User: The target is the bacterial regulatory protein RecX.

Target sequence: MLDDCEASGFINDKRYAELLVRSNIARGHGPIRIRQAIAQKGLTKDCIEAALIATDYDWFELAKAKAKAKAIKKYGVPKVTEVKGSQSRELIAKEKAKRVRFLLSQGFSYEQVIYALDYDPLEDNDD

Starting minibinder: MSEIERRVERQLRAKGYSDERTIRKAIEQFREVIEDMAEDSEDSVSFDDFSEEEFSEYLDAILLIVNP

Predicted starting complex, target first:
């Protein structure tokens, strides 16, 4: 038996919001960006939040995977490097800053960015 | 100084950061985000749509770069 919301246009909005969440996740977008994208479609905040809960994705692992993919795309697969010294520290710091700015631009939260920073593509090349 | 940059400064001061160098570096990092979004982003967030809390959390992440 459907409730009143499911008997109206809300069923279509609910399914549409969930589709948009999944589509944005596949593109590597974080929850802040997803909220903005769905809100631009005219859906209510309650509908957006329900869709984010229903999809139940691990935003922390998504942020980490996105940061790793960005580093591979821009710099190739990082090698375990013998590069060291002061230039290595400066390079590592610049790349960390770029990852922070990138993840923020994609709509990940502060805590998700911190979690993703534990993964240093210049030091770790398991993938 | 733009309205967004004034928003950054105002929120940093509310967080207890009164050091001009820290505030200036944070504004520079914010500008870098905007430039990176224009250069390398397929889709980007709209800062006009950020709640005060969302903007505050964004600045906390920027501070990771400025004051590691």
């Amino acid at each position: 038996m459907l409730d009143d919301c499911e008997a109206s246009g809300f069923i279509n909005d609910k399914r549409y919001a969930e589709l948009l969440v999944r589509s944005n996740i596949a593109r590597g977008h974080g929850p802040i960006r997803i909220r903005q994208a769905i809100a631009q479609k005219g859906l209510t905040k309650d509908c957006i939040e329900a869709a984010l809960i229903a999809t139940d994705y691990d935003w922390f692992e998504l942020a980490k995977a996105k940061a790793k993919a960005k580093a591979i795309k821009k710099y190739g697969v990082p090698k375990v490097t013998e590069v060291k010294g002061s230039q290595s520290r400066e390079l590592i710091a610049k790349e960390k800053a770029k990852r922070v700015r990138f993840l923020l631009s994609q709509g990940f939260s502060y805590e998700q960015v911190i979690y993703a920073l534990d993964y240093d593509p210049l030091e770790d090349n398991d993938d | 100084m733009s309205e967004i940059e004034r928003r950054v400064e105002r929120q940093l001061r509310a967080k207890g950061y009164s050091d001009e160098r820290t505030i200036r570096k944070a504004i520079e990092q914010f500008r870098e985000v905007i430039e990176d979004m224009a250069e390398d982003s397929e889709d980007s967030v709209s800062f006009d749509d950020f709640s005060e809390e969302e903007f505050s959390e964004y600045l906390d992440a920027i501070l990771l770069i400025v004051n590691p």

All structures and outcomes here come from a prediction model, not from measurement, and real binding may differ.

What does E42→F + D43→F do to the binder?

Expert: Predicted affinity stays about the same. Both positions lie in a binder loop. F42 only grazes target R27, as E42 does, while F43 rests against target Q36, A37 and Q40, where D43 has no lasting partner. The added packing brings no net gain, so the starting design remains the parent sequence.

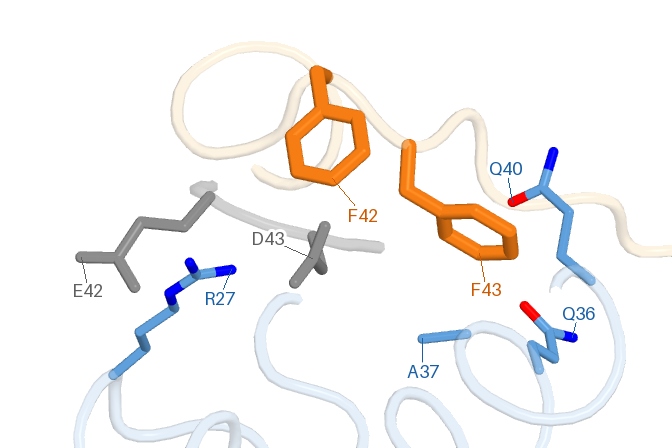
E42→F + D43→F near target R27, Q36, A37 and Q40, with old side chains gray, new ones orange and target residues blue. Here and below, any dashes link polar atoms that lie close in one sampled model; the discussion ignores those that don't recur across predictions.

User: What about S44→I + A61→D?

Expert: This mutant scores below the parent sequence and is dropped. The model cannot place it reliably, so its contacts are unknown. Beforehand, loop residue S44 has no steady partner, whereas A61 in helix 3 lies against target L104 and Y110. A charge on that hydrophobic patch is a plausible cause, though the two mutations are not separated.

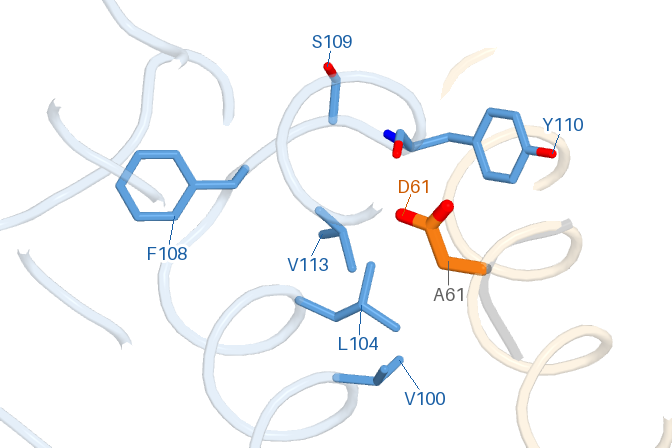
A61→D overlaid on the earlier pose, near target V100, L104 and Y110.

User: And D43→E + E57→D?

Expert: The two designs score about level, and the parent sequence stays. The longer E43 brushes target N24, R33, A37 and Q40. In helix 3, E57 only skims target S109 and Y110, while D57 packs against Y110 and hydrogen bonds to its backbone. Both charges are preserved, and the new contacts yield no evident advantage.

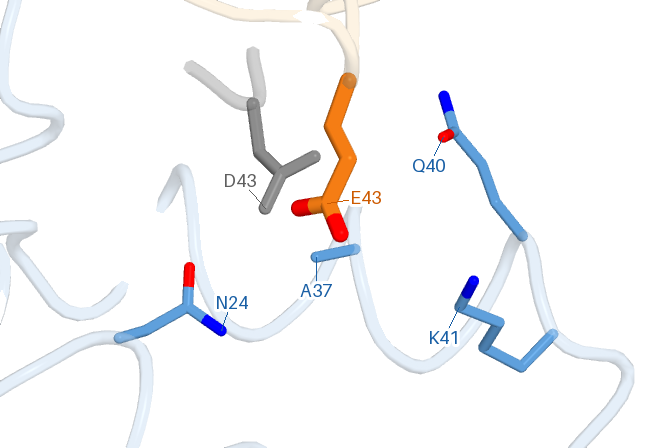
D43→E beside target N24, A37, Q40 and K41.

User: How does F50→D + I62→W fare?

Expert: It is less likely to bind, by the model, and is set aside without a dependable pose. The binder's F50 normally reaches from the loop to target I32 and Q36, and aspartate cannot offer the same nonpolar surface. That may explain the decline, but a bulky tryptophan in helix 3 could also interfere.

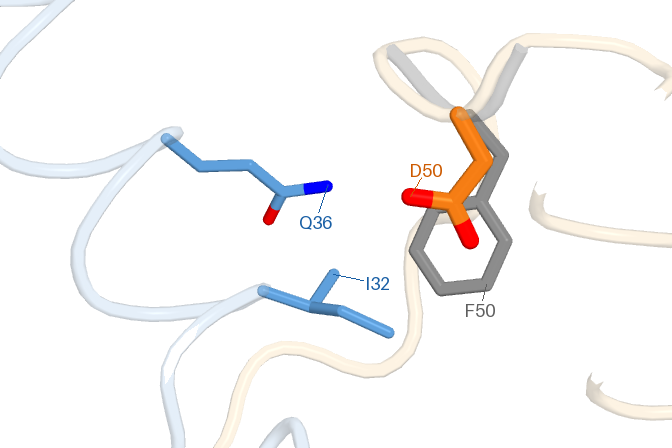
F50→D overlaid on the earlier pose, beside target I32 and Q36.

User: What happens with D36→E alone?

Expert: Predicted affinity increases, and this mutant becomes the parent sequence. From helix 2, D36 hardly reaches target R101, whereas E36 lies against target F102 and S105. The charge is unchanged, so the reach of one extra methylene probably makes the difference. Binder V33 also gains contact with target S105, and binder E57 with target Y110.

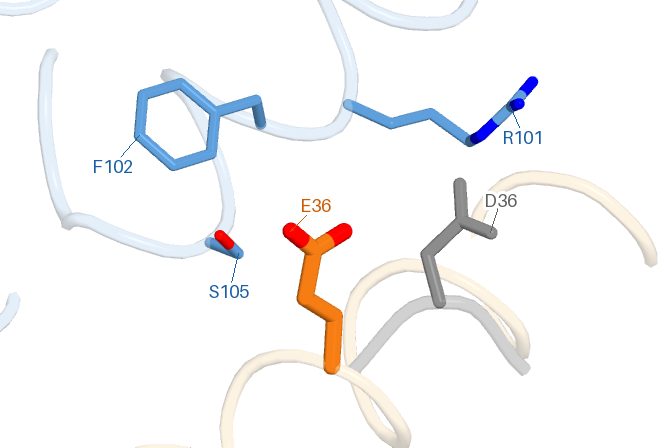
D36→E with target R101, F102 and S105.

User: What does D43→K + E54→D do on that background?

Expert: It scores above the parent sequence, and both mutations are carried forward. In helix 3, E54 scarcely meets target R35, but the shorter D54 forms a salt bridge with it and packs against it and target I32. Meanwhile, binder position 43 trades a salt bridge to target K41 for two positive charges close together. Chemistry therefore points to D54 as the helpful change, although this pair cannot establish that. Elsewhere, binder E57 shifts its packing from target Y110 to S109, and binder I62 meets target L104.

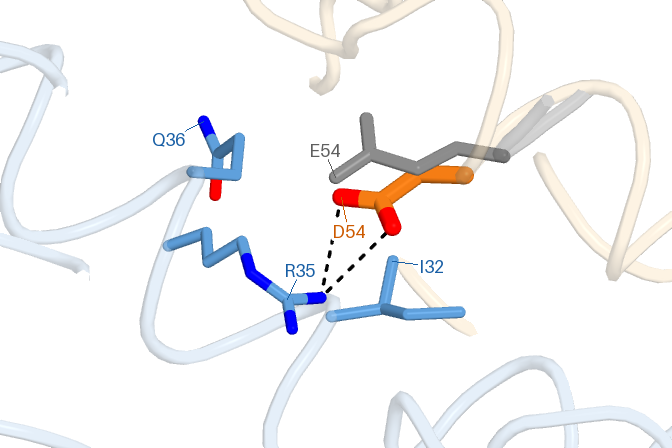
E54→D with target I32, R35 and Q36.

User: How about L64→F + I65→L?

Expert: The pair is predicted to weaken binding and is not kept. These helix 3 positions retain their partners: target Y110 and I114 for position 64, and target A97 and V100 for position 65. However, binder E57 loses its packing against target S109, and binder I62 leaves target L104. The new shapes may seat the helix less well despite remaining hydrophobic.

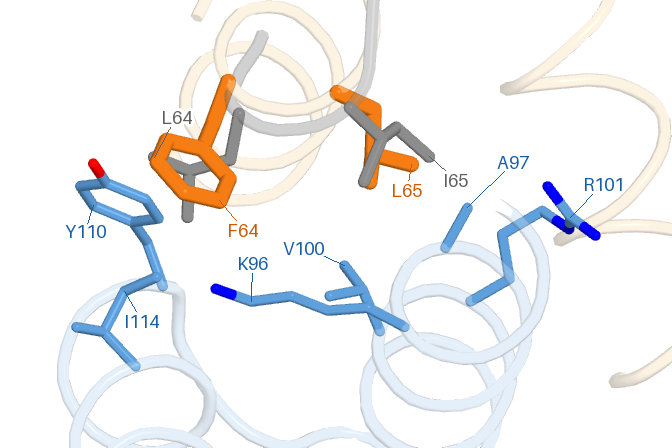
L64→F + I65→L near target A97, V100, Y110 and I114.

User: What is the result of E36→M + D54→N?

Expert: This mutant is inferior by the score, so both acids stay. M36 lies against target R101 and F102 instead of F102 and S105. N54 still touches target I32, but the neutral amide gives up the salt bridge to target R35. Losing either negative charge could matter on a surface so rich in arginine.

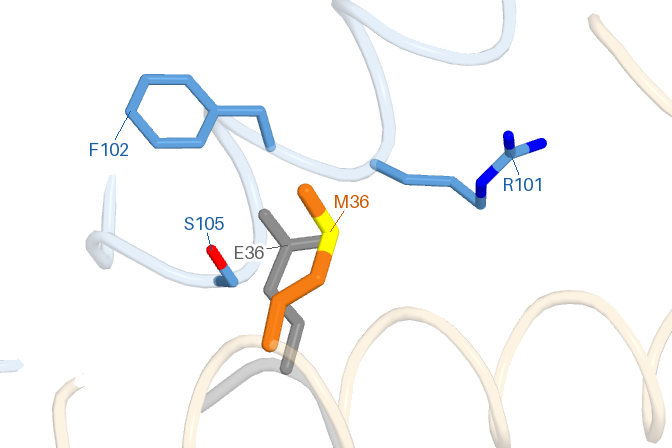
E36→M with target R101, F102 and S105.

User: And Q29→E + E36→D?

Expert: Predicted affinity decreases, and the parent sequence stands. In helix 2, E29 replaces the hydrogen bond from Q29 to target R101 with a salt bridge. The shortened D36, though, loses target F102 and only grazes S105, while binder I62 leaves target L104. This fits the earlier preference for glutamate at 36, and leaves the effect of E29 alone unknown.

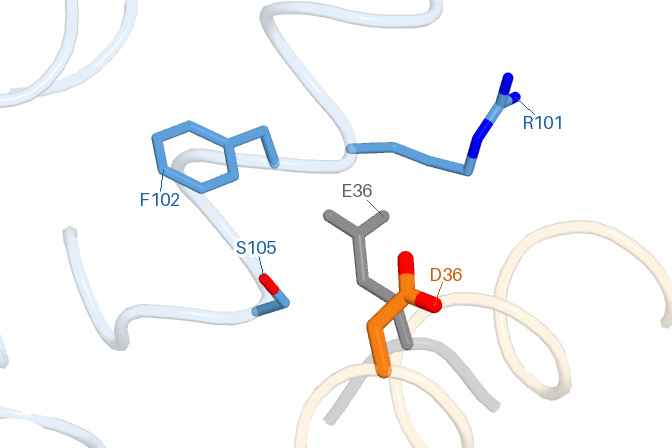
E36→D with target R101, F102 and S105.

User: What comes of M37→Q + D40→Q?

Expert: It scores far below the parent sequence and is discarded. Both sites are in helix 2. Q37 keeps the contact M37 makes with target S105 and adds a hydrogen bond to its backbone. D40 hydrogen bonds to target H29 and forms a salt bridge with target R33, and Q40 exchanges both for a hydrogen bond to target Q106. Binder V45 gains contact with target R33, but binder E57 loses its bond to the target Y110 backbone. The missing D40 interactions are a likely part of the cost.

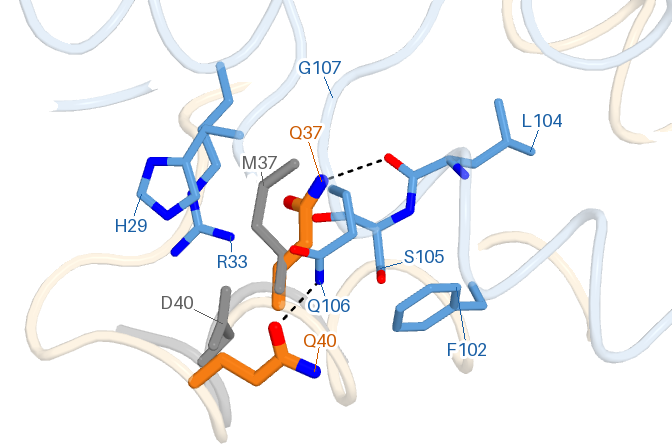
M37→Q + D40→Q near target H29, R33, S105 and Q106.

User: What about S44→G?

Expert: The score is essentially unchanged, and serine stays. Either residue only brushes target Q40 from the loop. Binder E32, F50 and I62 lose their packing against target R101, I32 and L104, respectively, which suggests that these particular contacts can lapse at little cost.

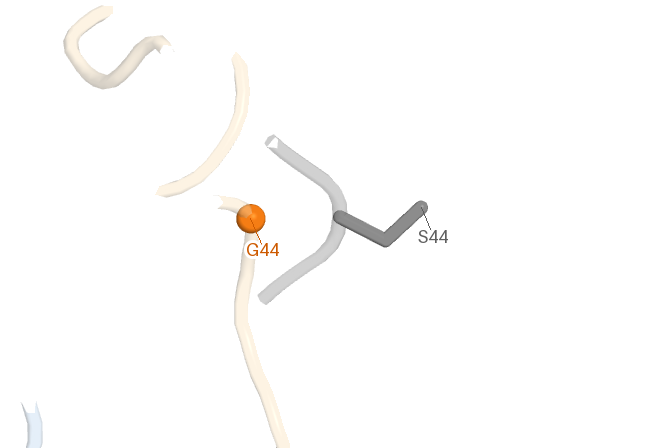
S44→G, with no target residue close enough to be drawn.

User: How does E36→R compare?

Expert: The model finds it less likely to bind, so glutamate is retained. R36 still lies against target F102 and S105 and even hydrogen bonds to S105, but it brings a positive charge near target K70. Repulsion plausibly outweighs the new bond. Elsewhere, binder M37 gains a backbone hydrogen bond with target R33, and binder I62 loses target L104.

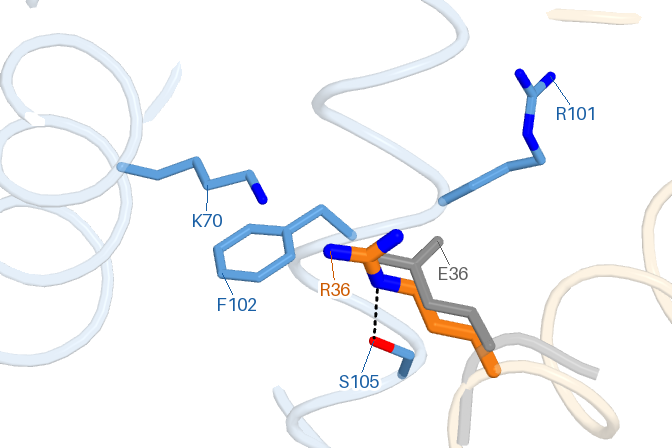
E36→R with target K70, R101, F102 and S105.

User: And E36→P + I65→M?

Expert: Predicted affinity decreases sharply, and neither mutation is kept. P36 holds on to target S105 but loses F102, while M65 lies against target V100 and R101 instead of A97 and V100. Binder D49 gains target A39, and binder I62 loses target L104. Proline lacks a backbone amide hydrogen and may distort helix 2, though methionine could share the blame.

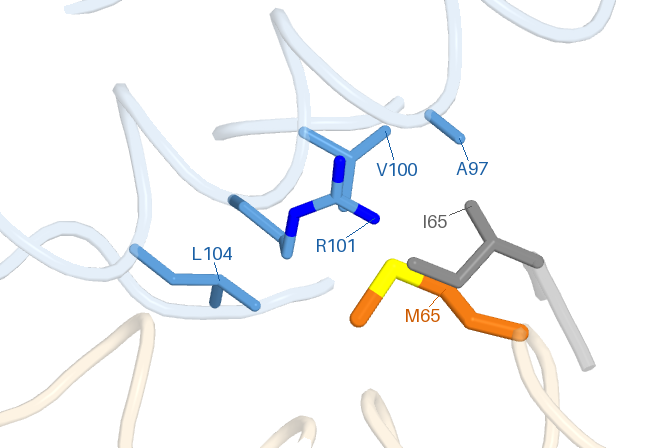
I65→M with target A97, V100, R101 and L104.

User: What does S44→N + A61→F give?

Expert: A mutant that is far inferior by the score and is dropped, with no trustworthy placement on the target. In the parent sequence, S44 hardly meets target Q40, while the small A61 fits against target L104 and Y110. A phenyl ring probably needs more room than that site offers, although its effect is not isolated.

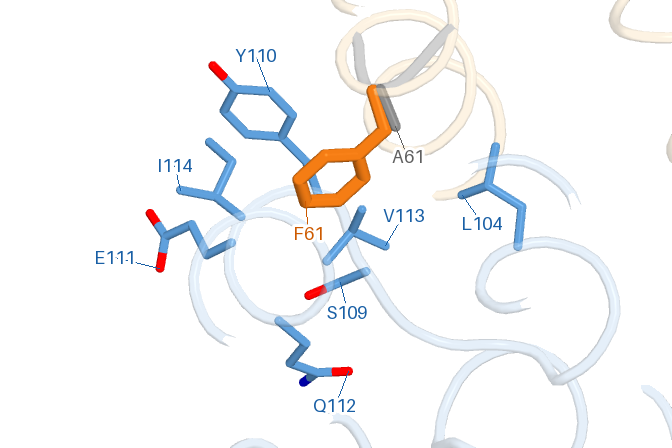
A61→F overlaid on the earlier pose, near target L104, Y110 and V113.

User: How about V33→W + F50→Y?

Expert: It is much less likely to bind, by the model, and the parent sequence is unchanged. No reliable complex emerges. V33 in helix 2 normally nestles against target R101, L104 and S105, where tryptophan may be too large. Tyrosine also adds a hydroxyl to the ring that meets target I32 and Q36, so either mutation could contribute.

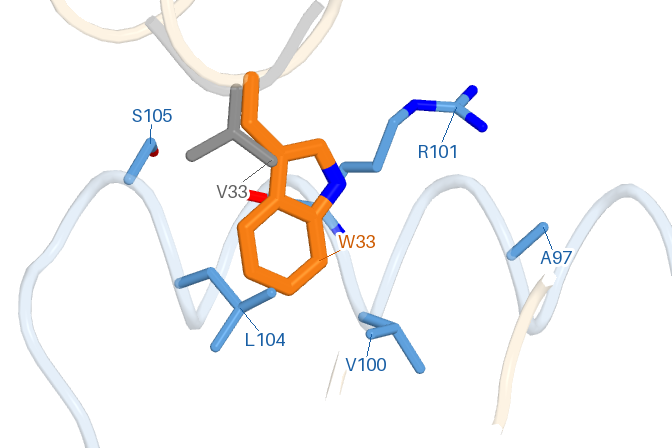
V33→W overlaid on the earlier pose, near target R101, L104 and S105.

User: What happens with D40→R?

Expert: It is predicted to weaken binding and is rejected. The hydrogen bond to target H29 and the salt bridge to target R33 disappear, leaving R40 in only glancing contact with target R33 and Q106. Binder I62 also loses target L104. This single mutation supports the idea that an acid suits the site beside target R33.

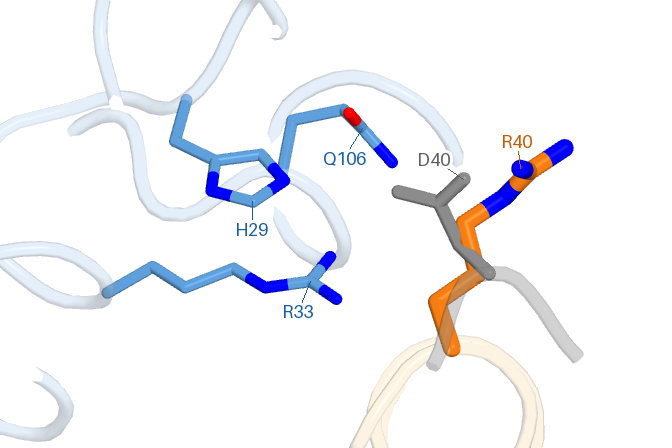
D40→R with target H29, R33 and Q106.

User: And E42→M + Y58→I?

Expert: This mutant is superior by the score and becomes the parent sequence. Loop position 42 has no lasting target contact before or after. In helix 3, I58 packs against target I32 and L104 as Y58 does, but without the hydrogen bond to the L104 backbone. Binder D49 gains a hydrogen bond to target Q36 and contact with target Q40, while binder E32 and I62 lose packing against target R101 and L104, respectively. The smaller I58 may let the loop settle closer, but M42 could also play a part.

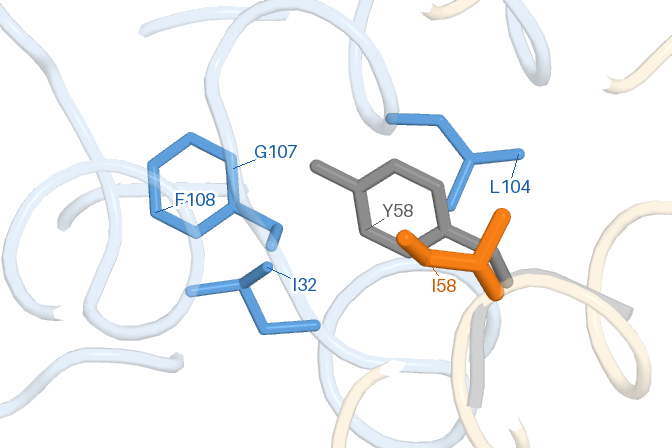
Y58→I with target I32, L104, G107 and F108.

User: What about E9→A + E32→L?

Expert: Predicted affinity increases, and both mutations are kept. Position 9 in helix 1 has no steady target partner either way. In helix 2, L32 packs against target R101, replacing the salt bridge made by E32. Leucine may suit the nonpolar stem of arginine, and alanine may stabilize its helix, but the contacts alone do not explain the gain.

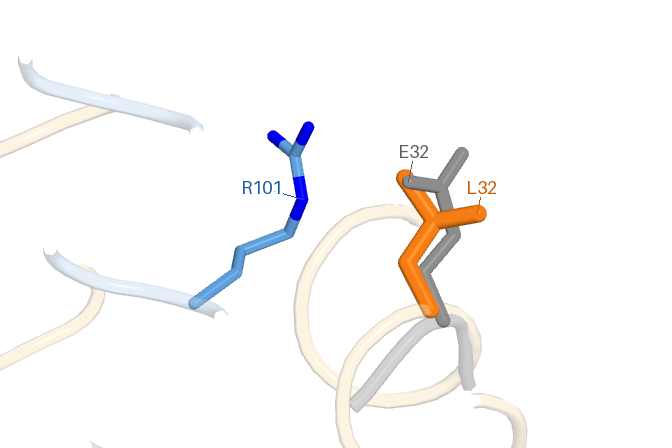
E32→L beside target R101.

User: Which design is best overall?

Expert: The one carrying E9→A + E32→L + D36→E + E42→M + D43→K + E54→D + Y58→I. It scores far above the starting design, and its interface is predicted with confidence.

Final sequence: MSEIERRVARQLRAKGYSDERTIRKAIEQFRLVIEEMAEDSMKSVSFDDFSEEDFSEILDAILLIVNP

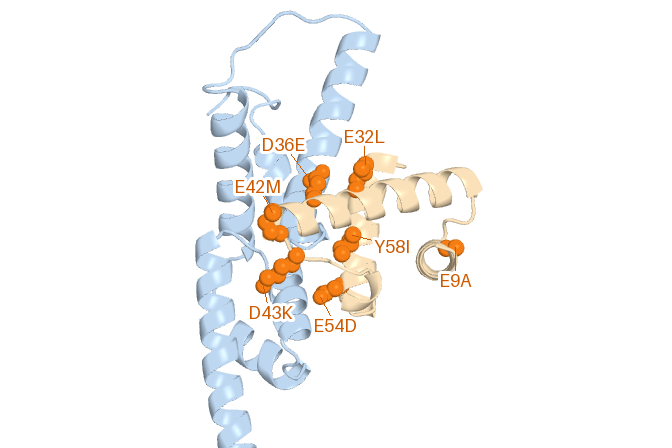
The final complex, with the target pale blue, the binder pale orange and side chains that differ from the start as orange spheres.

User: What does this target want from a binder?

Expert: The predictions favor a compact hydrophobic center. Binder V33, I58 and A61 gather around target L104, with binder F50 against target I32, binder L64 against target Y110, and binder I65 against target A97 and V100.

Around it, they favor acids of the right length. In the final complex, binder E36 forms a salt bridge with target R101, binder D54 forms one with target R35, and binder D40 hydrogen bonds to target H29. Binder Q29 and L32 also engage target R101, and binder D49 bonds to target Q36 and Q40. The evidence is cleanest for glutamate at 36 and aspartate at 40, each tested alone, while loop positions 42 to 44 accept several substitutions.

The predictions argue against arginine at binder position 36 or 40. Less directly, since these mutations come in pairs, they disfavor bulky rings at 33 or 61, aspartate at 50 or 61, neutral amides at 40 or 54, and proline at 36.